Side-chain substitutions in a minibinder against a CopY family regulator

A binder at this site has to cover exposed nonpolar side chains while satisfying the charged and polar groups that lie among them. The target, a CopY family transcriptional regulator from Gemmatimonadota, presents valine, isoleucine and tyrosine beside arginine, aspartate and asparagine, on a surface made of helices, strands and loops. Burying nonpolar surface is generally favorable, but a polar group that gives up its water needs a new partner.

Target sequence: MRLQDTVRLSAAGAGMLLGDLEHRVLEAAWSVGRPATARELHDRVARTHDVVYITTVTVANRLVEKGILRRAKQDDVYHYSATASREQFAEHASRHVVQRIVELGSTAVAASLVDVLAERDPEQLAELGRLVRRKLKERGSDDER

Starting minibinder, 91 residues: SGTLTREEFRRAYRRMPPEFRALARRYARRLRASDDQDGVMDRFFYDLVNLQSELKSPEMYEFIRRLAAFLQHNPDGEAQFTRMMIDVVLQ

All structures and changes in binding described here are predictions, and none has been measured. Each design is made from, and compared with, the working design, meaning the best one up to that point. Substitutions are always in the binder, and target residues are identified as such.

(1) F45L with V49G, both in binder helix 3, gives a predicted loss. In the starting design, F45 lies against target Y53 and I54, and V49 against target I54, V57 and T58. The variant cannot be placed reliably on the target. Removing nonpolar surface at both positions may leave this patch poorly covered, although the two effects cannot be separated. The start remains the working design.

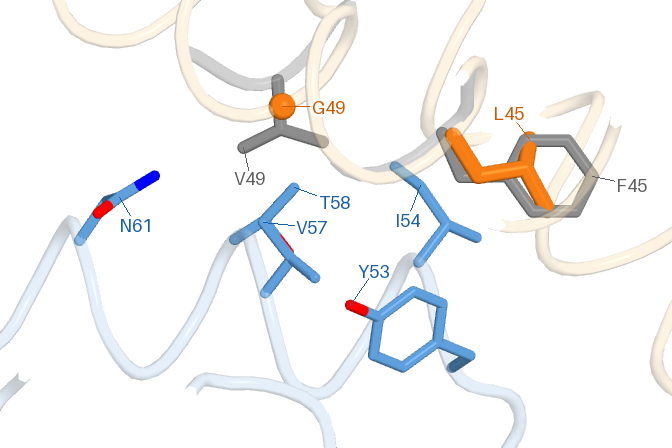
F45L and V49G beside target Y53, I54, V57 and T58, with old side chains in gray, new ones in orange and target residues in blue. The close-ups each come from a single predicted structure, whose polar contacts are dashed; only those that persist from model to model count as bonds in the text.

(2) D42Y with N50Y, also in helix 3, is predicted to be severely damaging. D42 forms a salt bridge with target R39, and N50 hydrogen-bonds to target N61 and R71. Tyrosine has neither the charge of aspartate nor the compact shape of asparagine, which may be why no dependable binding arrangement emerges. Neither substitution is kept.

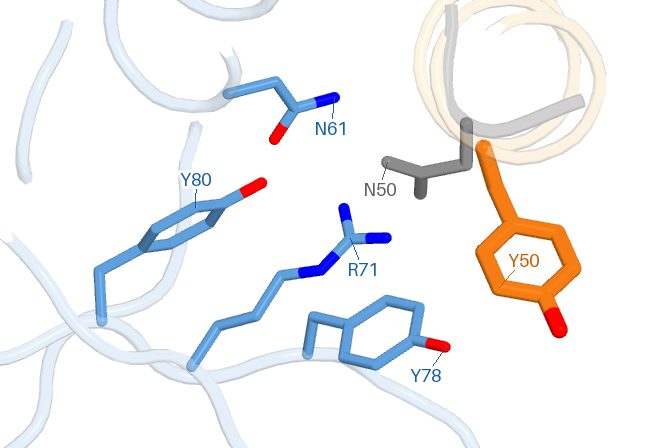
N50Y, overlaid on the earlier design's pose, near target N61, R71, Y78 and Y80.

(3) F45Q alone is predicted to be beneficial. Like phenylalanine, glutamine rests against target Y53 and I54, but its amide adds a hydrogen bond to the backbone of target I54. Nearby, binder Y46 gains a hydrogen bond to target Y80. The likely advantage is that Q45 satisfies a backbone polar group while preserving the packing. This variant becomes the working design.

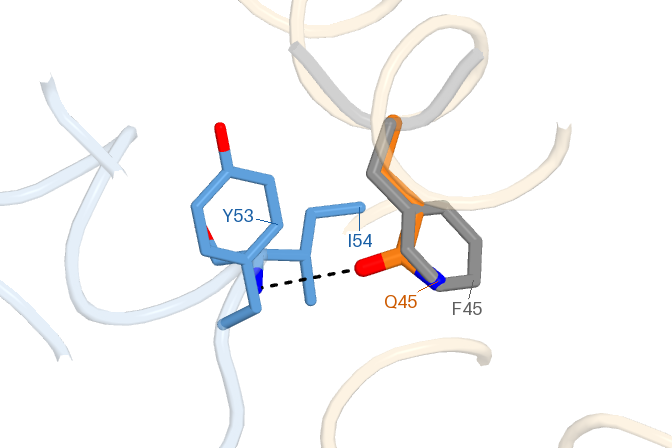
F45Q with target Y53 and I54.

(4) For L48I with S53R, the predicted effect is strongly negative. Both helix 3 positions lie at the margin of the interface, where L48 grazes target I54 and S53 just reaches target N61 and E65. The modelled complex is too uncertain to show new contacts. A long arginine may be hard to fit here, and isoleucine suits a helix less well than leucine, but either cause is conjecture. The pair is dropped.

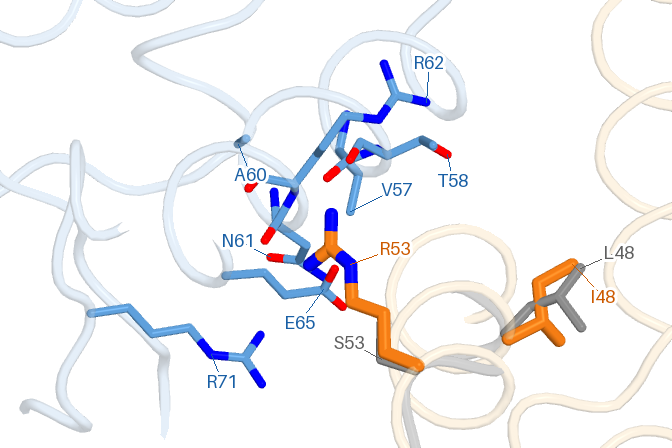
L48I and S53R, superimposed on the earlier design's pose, with target residues including V57, T58, N61 and E65.

(5) The design carrying L48F and V49I underperforms in silico by a wide margin. F48 does not sustain even the light contact that leucine makes with target I54. I49 still meets target I54 and V57 but exchanges target T58 for N61, and binder I64 in helix 4 loses its packing against target I54. The added bulk may keep the helices from seating closely. The working design is unchanged.

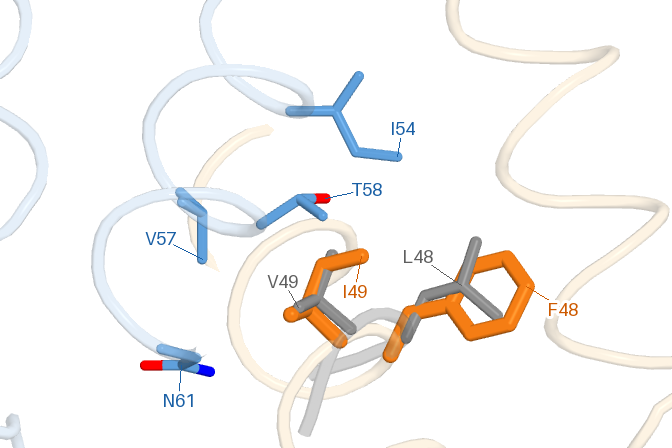
L48F and V49I with target I54, V57, T58 and N61.

(6) L48Y with V49D produces a large predicted loss and is set aside. No trustworthy placement of the binder is obtained. V49 faces target I54, V57 and T58, so aspartate would probably bury a charge with no opposite charge to balance it. The tyrosine, replacing a leucine that only brushes target I54, may contribute as well.

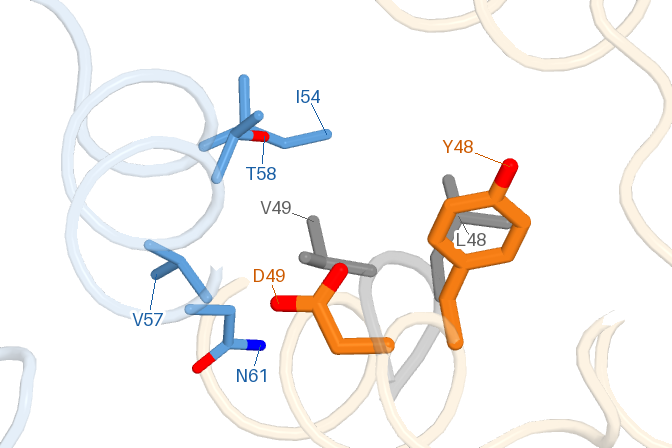
L48Y and V49D, laid onto the earlier design's pose, near target I54, V57, T58 and N61.

(7) D42E with K56G is predicted to be advantageous. E42 retains the salt bridge to target R39 and the packing against target Y53, while glycine at loop position 56 gives up a marginal contact with target E65. Binder Y46 leaves target Y80 and hydrogen-bonds to the backbone of target Y78. Hydrogen bonds also form from binder S53 to target N61 and from binder Q72 to the backbone of target V52. The longer acid, a more flexible loop or both may let the interface settle. Both substitutions join F45Q in the working design.

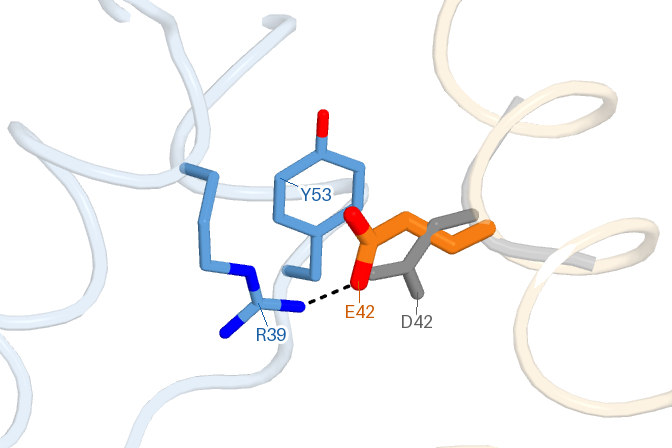
D42E with target R39 and Y53.

(8) E42N is predicted to be deleterious. Asparagine still lies against target Y53, but the salt bridge to target R39 disappears. A new contact between binder Y46 and target Y53 apparently does not compensate, which suggests that the charge pair matters. E42 stays.

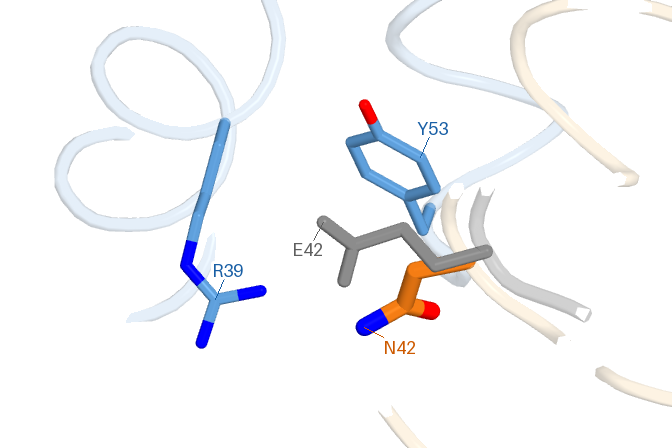
E42N beside target R39 and Y53.

(9) E42W has a strongly negative predicted effect and is not adopted. Tryptophan cannot replace glutamate's salt bridge to target R39, and its large ring may be difficult to accommodate beside target Y53. This remains an inference, because the variant has no well-defined position on the target.

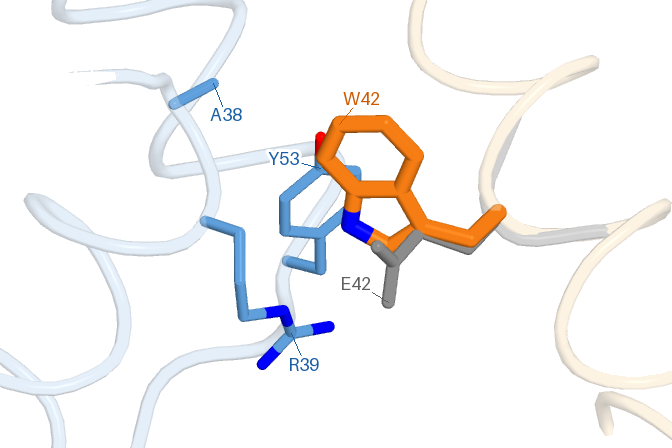
E42W, overlaid on the earlier design's pose, with target A38, R39 and Y53.

(10) E78Q, in binder helix 5, is predicted to be neutral. Neither side chain makes a persistent contact with the target, consistent with a charge that is unimportant to the interface. Binder Q45 loses its packing against target Y53 without evident cost. The working design keeps E78.

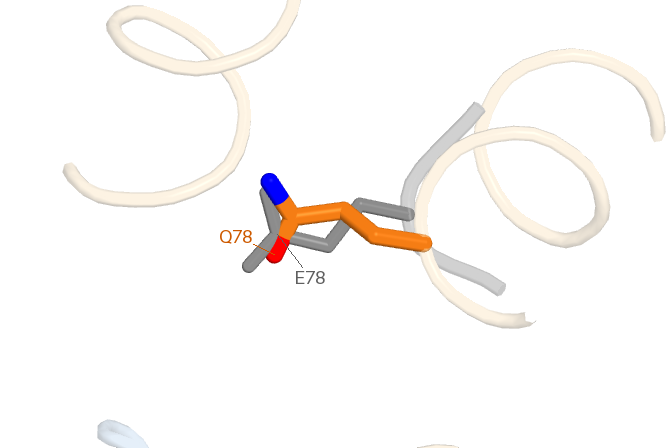
E78Q, with no target residue close enough to be drawn.

(11) Combining E42Q with L48A gives a predicted loss. Q42 stays against target Y53 and still reaches target R39, but through a hydrogen bond in place of the salt bridge. A48 loses leucine's slight contact with target I54, and binder S53 no longer hydrogen-bonds to target N61. Glutamine is close to glutamate in size, so the result fits a preference for negative charge, though L48A may share the responsibility. Neither is carried forward.

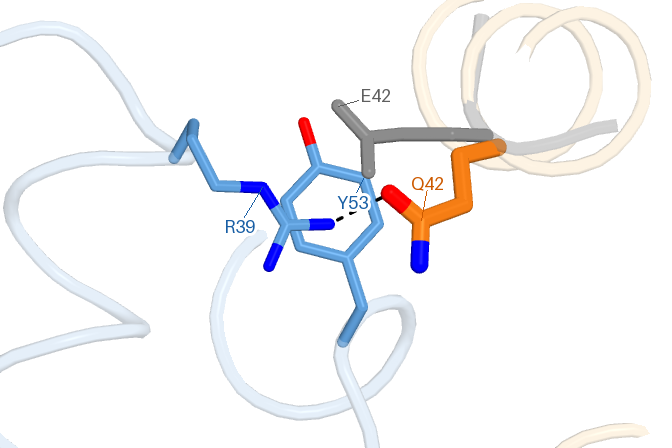
E42Q with target R39 and Y53.

(12) The E42Y design underperforms in silico. The ring lies against target R39 and Y53, replacing the salt bridge with packing, while binder Y46 gains packing with target Y53 and loses it with target Y78. Simply touching the arginine appears to be worth less than pairing with its charge. E42 is again retained.

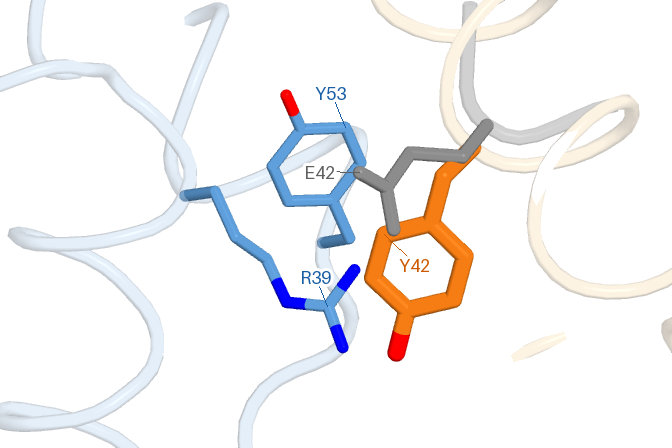
E42Y next to target R39 and Y53.

(13) V49A with Y61E yields a predicted gain. Where valine meets target I54, V57 and T58, alanine meets only V57. Binder position 61, in helix 4, has no lasting target contact before or after. The surrounding interface rearranges: binder L48 now packs against target I54, binder Y46 shifts its packing from target Y78 to Y53, binder S53 trades its hydrogen bond to target N61 for packing, and binder L67 leaves target I54. Alanine is small and, unlike glycine, favors a helix, so it may let helix 3 seat differently. An indirect effect of Y61E is also possible. Both enter the working design.

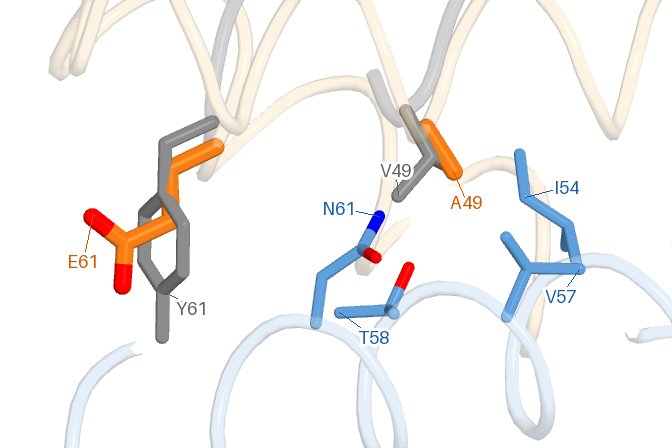
V49A and Y61E with target I54, V57, T58 and N61.

(14) Y46K with A49M is predicted to be highly deleterious. Y46 lies against target A38 and Y53 and hydrogen-bonds to the backbone of target Y78, while A49 touches target V57. The variant's binding geometry is unresolved. Lysine removes the ring and could bring positive charge near target R39, and methionine may overfill the space that alanine occupies. Both are discarded.

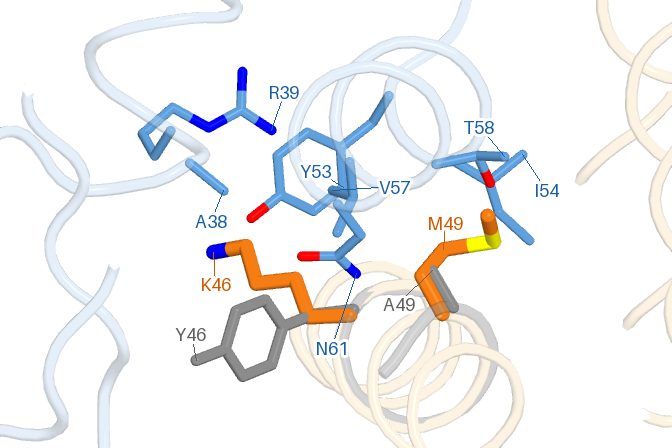
Y46K and A49M, superimposed on the earlier design's pose, with target residues including A38, R39, Y53 and V57.

(15) A49Q with Q72N results in a large predicted loss. Q49 keeps the contact with target V57 and adds packing and a hydrogen bond to target T58, but binder S53 loses its packing against target N61. In helix 4, Q72 rests against target D50 and hydrogen-bonds to its side chain and backbone, whereas the shorter N72 only skims target D50, V51 and V52. Lost reach at 72, crowding at 49 or both could outweigh the new bond. The working design stands.

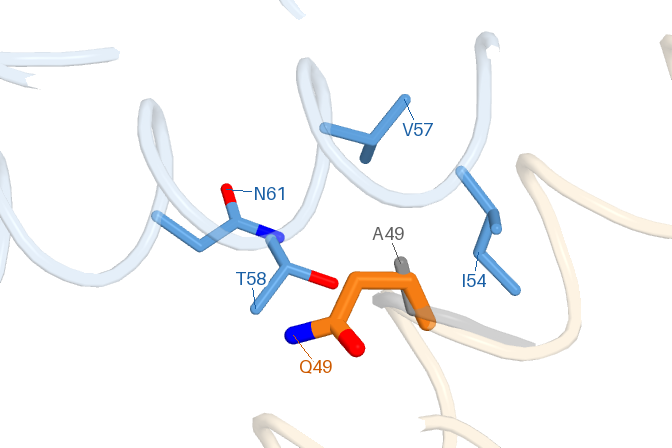
A49Q with target I54, V57, T58 and N61.

(16) R43H, in helix 3, is predicted to be tolerated, with essentially no change. Arginine makes only a glancing contact with target D76, and histidine holds no consistent contact, so this pairing probably contributes little. R43 is kept.

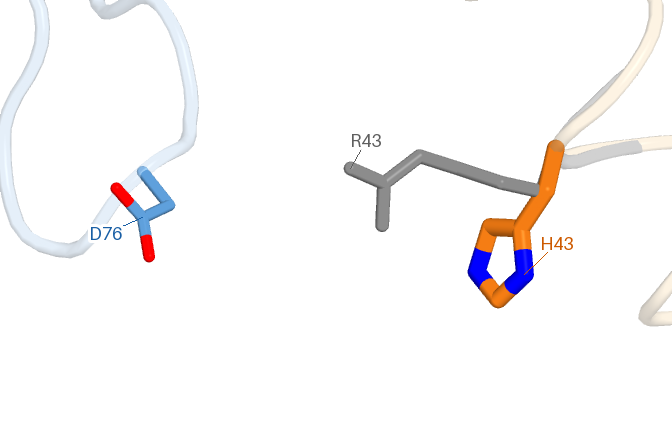
R43H with target D76.

Design 13 is the best overall, carrying D42E, F45Q, V49A, K56G and Y61E. It far outperforms the start in silico, and its interface is predicted with confidence.

Final sequence: SGTLTREEFRRAYRRMPPEFRALARRYARRLRASDDQDGVMERFQYDLANLQSELGSPEMEEFIRRLAAFLQHNPDGEAQFTRMMIDVVLQ

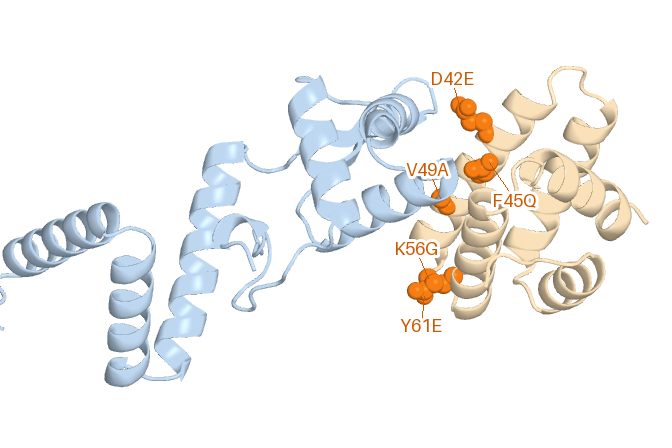
The final complex, with the target in pale blue, the binder in pale orange and side chains that differ from the start as orange spheres.

The predictions favor an interface carried by binder helix 3 and supported by helix 4. Position 42 is best served by an acid paired with target R39, and position 45 by a glutamine that packs against target Y53 and I54 while hydrogen-bonding to the I54 backbone. Single substitutions support both preferences.

The other preferences rest on paired substitutions or on modelled contacts alone. They point to tyrosine at 46, between target A38, Y53 and the Y78 backbone, to leucine at 48 against target I54, and to alanine at 49 against target V57. The compact polar residues N50 and S53 meet target N61. From helix 4, nonpolar I64 and L71 cover target I54 and V52, respectively, and Q72 has the length to hydrogen-bond to target D50.

The predictions disfavor uncharged residues at 42, especially tryptophan. They also disfavor the designs with aromatic rings at 48 or 50, with glycine, aspartate or a side chain larger than valine at 49, or with lysine at 46, arginine at 53 or asparagine at 72, although each of these is seen only alongside another substitution.